# Fitting a helical minibinder to ribonuclease VapC9

The binding site on the archaeal ribonuclease VapC9 poses a problem of mixed chemistry. Its helices display hydrophobic side chains alongside polar and charged ones, and a short loop offers backbone groups and an aspartate. A binder must cover nonpolar surface while compensating any polar group that it takes out of water.

Here a 68-residue minibinder meets that surface with two helices. Each design makes one swap in the parent, meaning the best design so far, and is compared with it. All structures and binding outcomes are computed predictions, not laboratory measurements.

Target sequence: MKIILDTNALMVPVQFGVDIFSELSSLNFDEYLVPSGVVRELKGIASSGHGLDQNAARVALSIVPRFRIIETVGAVDDAILRLAIEIGAAVFTNDSELLRRLRDCGVNVVYMRQRSYLESIP

Starting binder sequence: NRELEEHITRTFVEIMESLIRGHFRRAAAFRAAGESEERVEEDGAFTIRILRTILRWLIRFLRESAQQ

A model of the two together, with the target as the first chain:
Amino acid sequence: MKIILDTNALMVPVQFGVDIFSELSSLNFDEYLVPSGVVRELKGIASSGHGLDQNAARVALSIVPRFRIIETVGAVDDAILRLAIEIGAAVFTNDSELLRRLRDCGVNVVYMRQRSYLESIP
Amino acid sequence: NRELEEHITRTFVEIMESLIRGHFRRAAAFRAAGESEERVEEDGAFTIRILRTILRWLIRFLRESAQQ
């Protein structure tokens, strides 16, 4: 199954010590997609961020080239929603506003629960 | 392949070192503030959890690169 990774999702491994690839694999996701807007946000955090968040972004940027980077335009949240509908992908995000928008459009969402594991809706 | 592997390894090692140094700086600050040793131990346990995750990713990355 295909999943789109939001900026905050890629930050989780370092921010919370959760191995998101092990979790995503157990939920049967095997194709990981990263919008180009998310890469730009990570670069911003890595260059001007501090402490744990800067390190989280640096780790994320080191592994993103192993994923499929999809060129997108406009606001990142809007781009994620359009891409998810267009290609029938799920979305991993911890942003409650984006999660609500995705669910209203019938898009499957993965999010982190209790700062320790990933859960999908449905 | 080799240059990418070396870059990723160096990056992850630098980040792990920074996380370890960060723990020791916080531990010193906790002790100077009169915090309990339990607070220091909790920070260390969280730091170790993050280091384990980064190490698992590095190992996975290197295994996948070796298969090519």

## Design 1: S18L

S18L seems to diminish predicted affinity. In the parent, S18 on the binder's first helix only grazes target N55. With leucine there, the binder cannot be placed on the target reliably, so there are no new contacts to inspect. A plausible reading is that a larger, nonpolar side chain fits poorly beside the asparagine's amide. The parent keeps its serine.

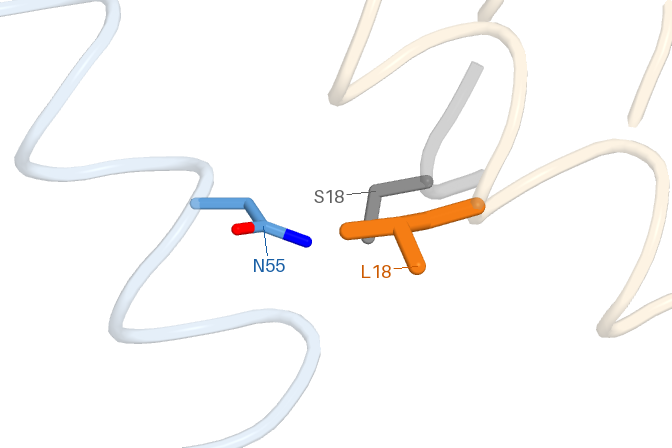
S18L beside target N55, with the old side chain in gray, the new one in orange and the target in blue. Only one of the repeated predictions is pictured each time, with dashes for its possible hydrogen bonds; the text follows the consensus of the predictions, so the two can differ.

## Design 2: E14L

Under E14L, the interface is expected to become neither stronger nor weaker. E14, on the binder's first helix, forms a salt bridge with target R58, whereas leucine finds no lasting partner. Elsewhere, binder S18 gains a hydrogen bond to target N55 and binder W57 settles against target D19, while binder F12 loses target V59. These changes may cancel, or the bridge may be worth little. The swap is not kept.

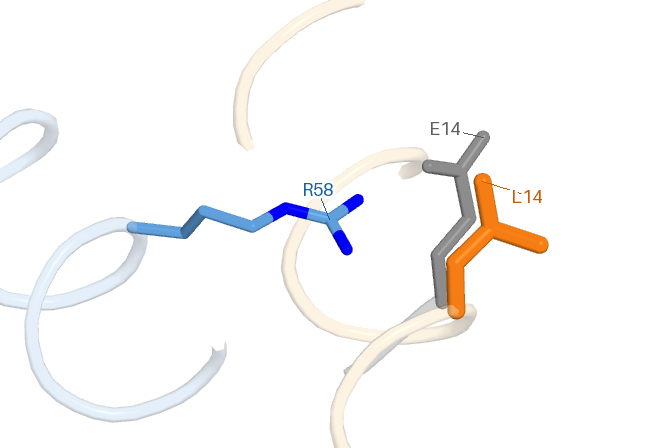
E14L, shown with target R58.

## Design 3: T53Y

Taken on its own, T53Y appears to disfavor binding in the prediction. T53, on the binder's second helix, rests against target P13, G17 and D19 and hydrogen bonds to the G17 backbone. The tyrosine variant yields no trustworthy binding geometry. Both residues carry a hydroxyl, but tyrosine holds it at the far end of a ring, which probably cannot fit so close to the target loop. Threonine stays.

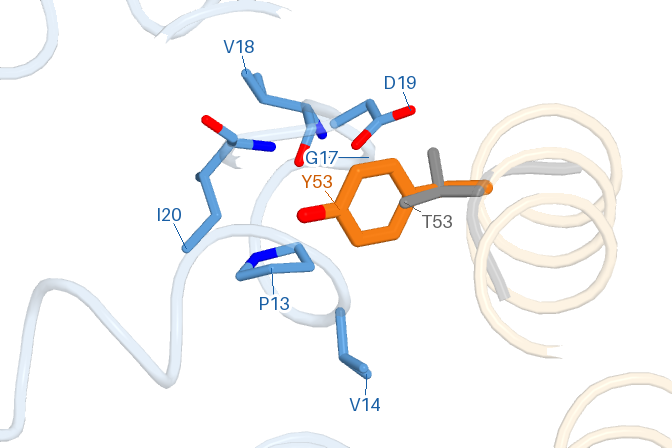
T53Y laid onto the parent's pose, with target P13, V14, G17, V18, D19 and I20.

## Design 4: W57I

Of the parent and the W57I variant, the better predicted binder is the variant, by a wide margin. W57, on the binder's second helix, touches target P13, I20, F21, V59 and I63 and hydrogen bonds to target D19. Isoleucine retains only P13, F21 and I63.

Its neighbors gain, however: binder T53 now reaches target V18, and binder F61 meets target F21 and F67. Removing the bulky indole may let the whole helix seat better, which is a reason to look beyond the swapped residue's own contacts. This design becomes the parent.

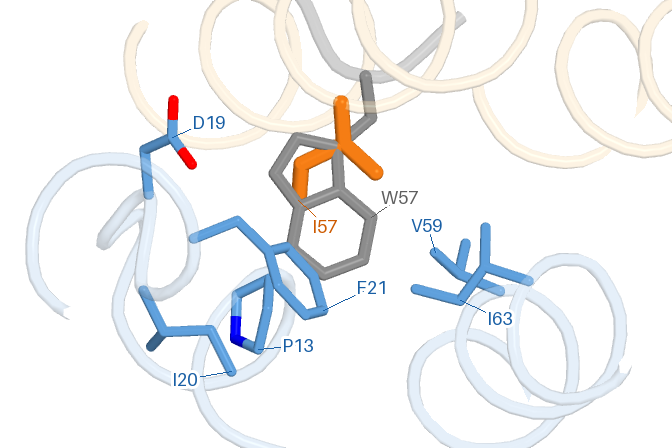
W57I among target P13, D19, I20, F21, V59 and I63.

## Design 5: T53L

T53L seems to diminish computed affinity sharply. Leucine lies against the same target residues as threonine, namely P13, G17, V18 and D19, but the hydrogen bond to the G17 backbone disappears. Binder R49 also loses target G17, and binder I54 replaces F12 against target V59. The likely cost is covering a polar backbone group without giving it a partner, although leucine's extra bulk may contribute. The parent is unchanged.

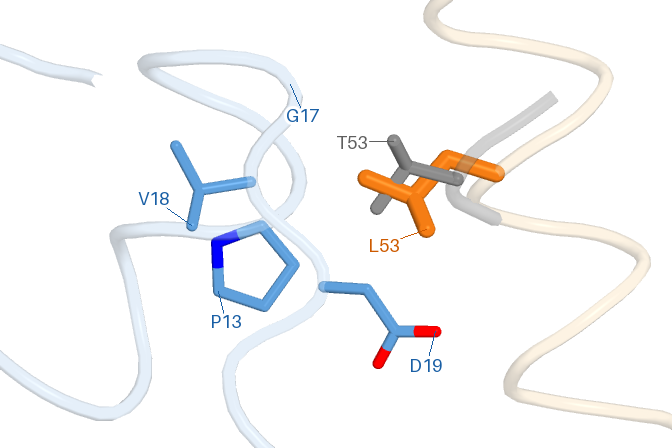
T53L with target P13, G17, V18 and D19.

## Design 6: F46E

Under F46E, the modelled interface becomes weaker. F46, on the binder's second helix, leans against target F16, which glutamate hardly reaches. Binder R49 again loses target G17, target V59 trades binder F12 for I54, and binder I57 picks up target D19. A carboxylate is costly to remove from water and is presumably a poor neighbor for the target's nonpolar ring. The swap is set aside.

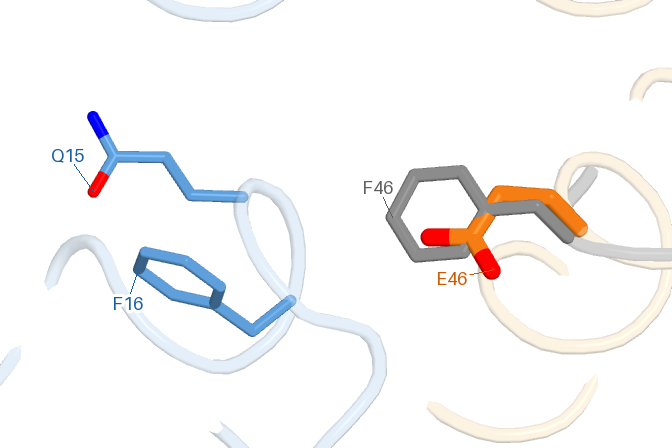
F46E next to target Q15 and F16.

## Design 7: F46M

By itself, F46M appears neutral for predicted binding. Methionine also makes only glancing contact with target F16, and target V59 again passes from binder F12 to I54.

Comparing the two swaps at this position is useful. Both give up close contact with the target's ring, yet only glutamate is penalized, which suggests that its charge matters more than the lost aromatic packing. With no gain from methionine, the parent keeps F46.

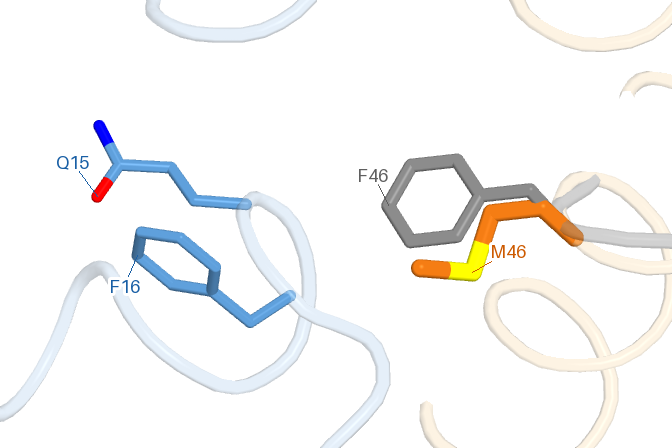
F46M next to target Q15 and F16.

## Design 8: R56N

Between the parent and the R56N variant, neither is predicted to bind better. R56, on the binder's second helix, only brushes target D19, and asparagine does the same. Opposite charges near each other can look important, but this pair forms no salt bridge, and the positive charge seems dispensable. The parent stands.

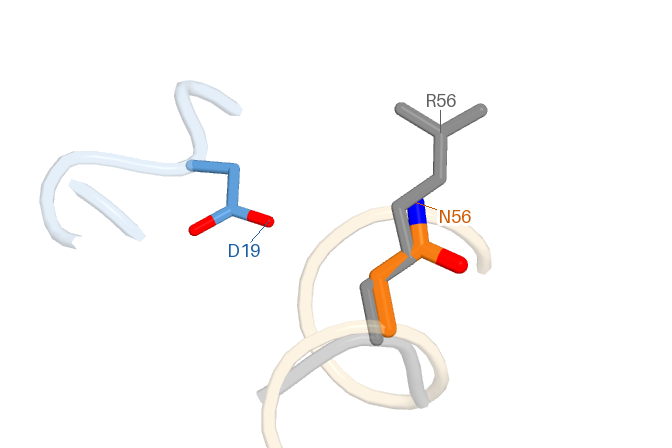
R56N near target D19.

## Design 9: I57R

I57R is predicted to cut affinity severely. Binder I57 nestles among target P13, F21 and I63, and with arginine in its place no dependable complex emerges. Target D19 is nearby and might seem an inviting partner, but the immediate surroundings are nonpolar. Forcing a long, charged side chain into them probably costs far more than an ion pair could repay. Isoleucine stays.

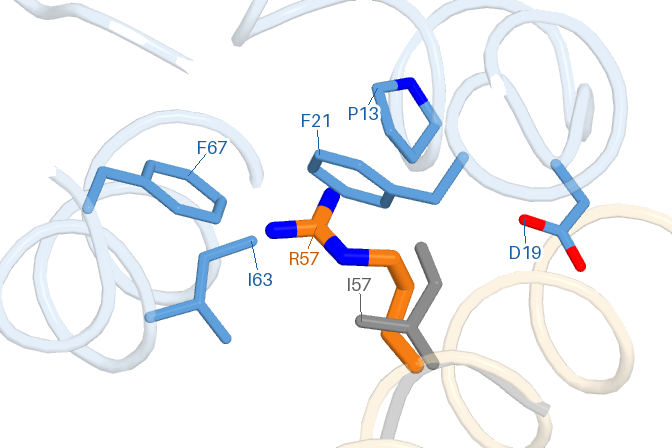
I57R laid onto the parent's pose, with target P13, D19, F21, I63 and F67.

## Design 10: L19F

With L19F, the interface is expected to weaken. L19, on the binder's first helix, skims target L52 and N55, while phenylalanine presses against both and reaches target V14.

Those added contacts do not explain the result, but changes elsewhere might. Binder R49 loses target G17, binder I54 takes over target V59 from binder F12, and binder I57 gains target D19. The ring may be nudging the binder into a less favorable seat. The parent retains leucine.

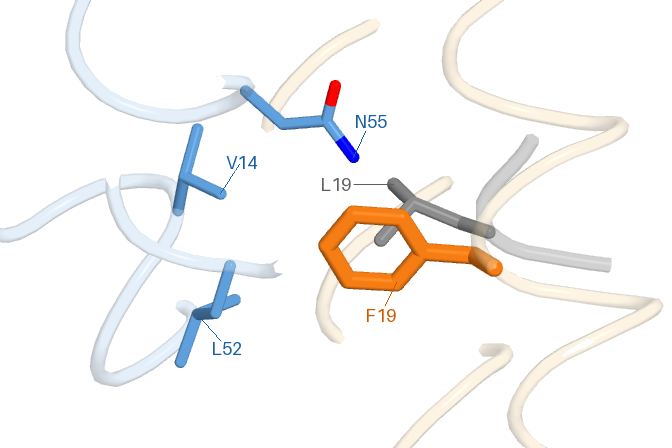
L19F with target V14, L52 and N55.

## Design 11: E5D

Taken on its own, E5D appears to favor binding in the modelled complex. E5, near the start of the binder's first helix, scarcely engages target R66, whereas aspartate forms a salt bridge with it. Binder T11 also gains target S62, while binder I57 loses target I63. The charge is unchanged, so geometry is the likely cause: a side chain shorter by one methylene may present its carboxylate at a better angle. D5 joins I57 in the new parent.

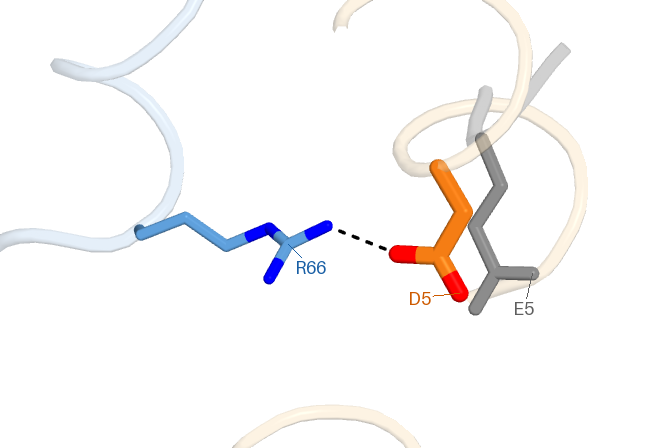
E5D beside target R66.

## Design 12: I57M

Of the parent and the I57M variant, neither comes out ahead in computed binding. In this parent, I57 contacts target P13, D19 and F21, and methionine keeps P13 and F21. Alongside the tryptophan and arginine results, this suggests that the position needs a nonpolar side chain of moderate size, with some freedom in shape. The parent keeps I57.

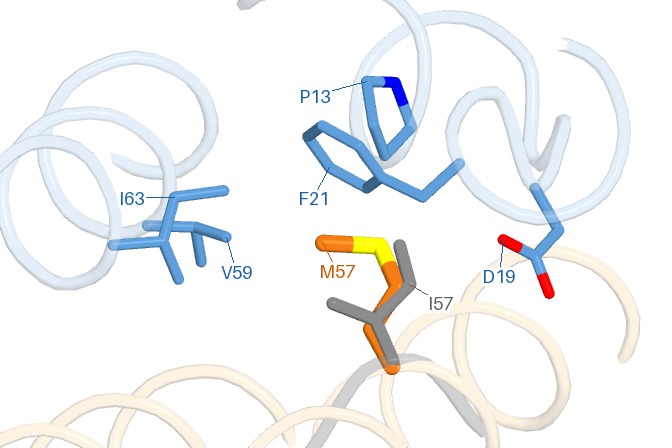
I57M among target P13, D19, F21, V59 and I63.

## Design 13: T53Y in the current parent

T53Y, now in a binder carrying D5 and I57, seems to diminish predicted affinity greatly. Threonine fits against target P13, G17, V18 and D19 and maintains its hydrogen bond to the G17 backbone. Tyrosine once more leaves the binder's placement uncertain. The intervening swaps have apparently made no room for a ring, and T53 remains.

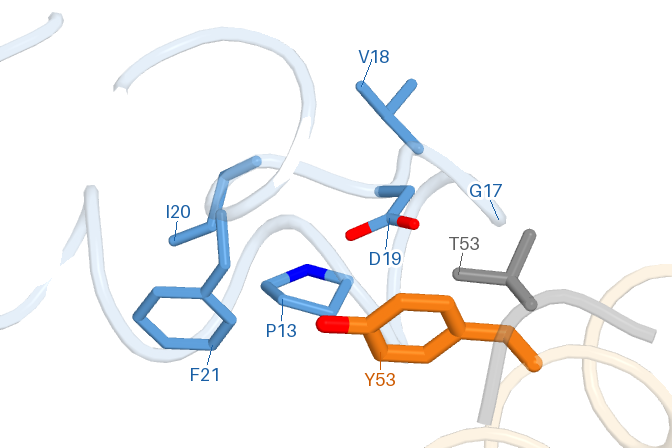
T53Y with target P13, G17, V18, D19, I20 and F21.

## Design 14: I15V

Under I15V, the interface is predicted to become stronger. I15, on the binder's first helix, contacts target N55, R58 and V59. Valine keeps N55 and V59 but lets go of R58, so the contacts alone do not account for the gain. One possibility is that trimming a carbon eases crowding while preserving a branched, nonpolar surface. This design becomes the parent.

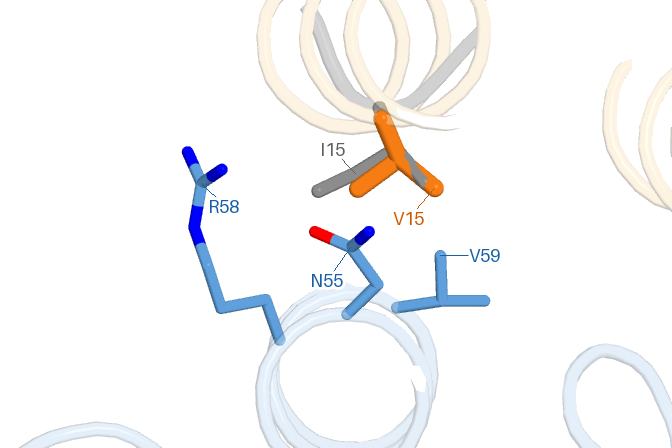
I15V facing target N55, R58 and V59.

## Design 15: R60E

On its own, R60E appears to leave computed binding about the same. R60, on the binder's second helix, lies against target F21, while glutamate has no persistent target contact. Arginine can interact favorably with an aromatic ring, but tolerance of a charge reversal suggests that this pairing adds little. The swap is not carried forward.

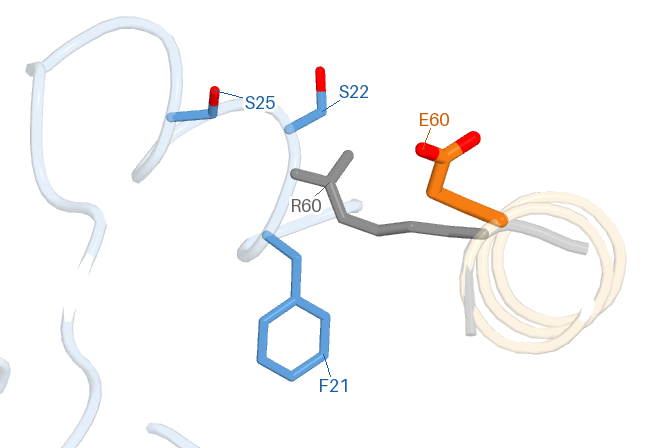
R60E near target F21, S22 and S25.

## Design 16: E14R

Between the parent and the E14R variant, the prediction favors neither. Binder E14 forms a salt bridge with target R58, whereas arginine settles on no target residue and may simply turn toward water, away from the like charge. Together with E14L, this implies that the bridge contributes little. The parent keeps E14.

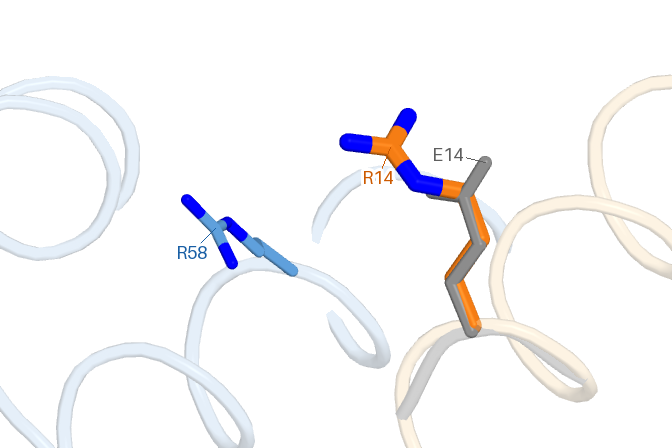
E14R, shown with target R58.

## The design carrying E5D, I15V and W57I

The best design overall is design 14, which combines W57I, E5D and I15V. It is predicted to bind far better than the starting binder, and its interface is modelled with confidence.

Final binder sequence: NRELDEHITRTFVEVMESLIRGHFRRAAAFRAAGESEERVEEDGAFTIRILRTILRILIRFLRESAQQ

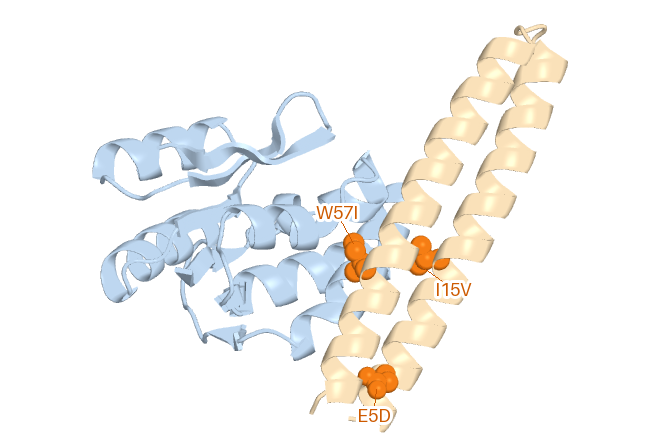
The whole final complex, with the target in pale blue, the binder in pale orange and the side chains changed by E5D, I15V and W57I as orange spheres.

## What VapC9 wants from a binder

The predictions are most demanding at binder positions 53 and 57, on the second helix. At 53 they favor threonine, which is small and can hydrogen bond to the backbone of target G17. At 57 they favor a medium-sized hydrophobic residue, isoleucine or methionine, against target P13 and F21. Binder position 46, near target F16, accepts phenylalanine or methionine. Binder R49, I50 and F61 extend this face, though no swap tests them.

On the binder's first helix, the predictions favor aspartate at 5 to pair with target R66, compact valine at 15 against target N55 and V59, and serine at 18, which hydrogen bonds to that same asparagine. Binder positions 14, 56 and 60 tolerate the changes of charge tried, so a visible contact is not always an important one.

The choices predicted to hurt are extra bulk at binder positions 18, 19 and 53, tryptophan or arginine at 57, and glutamate at 46. Overall, the predictions favor modestly sized side chains where the helices meet the target, nonpolar against its hydrophobic patches and able to hydrogen bond against its loop backbone.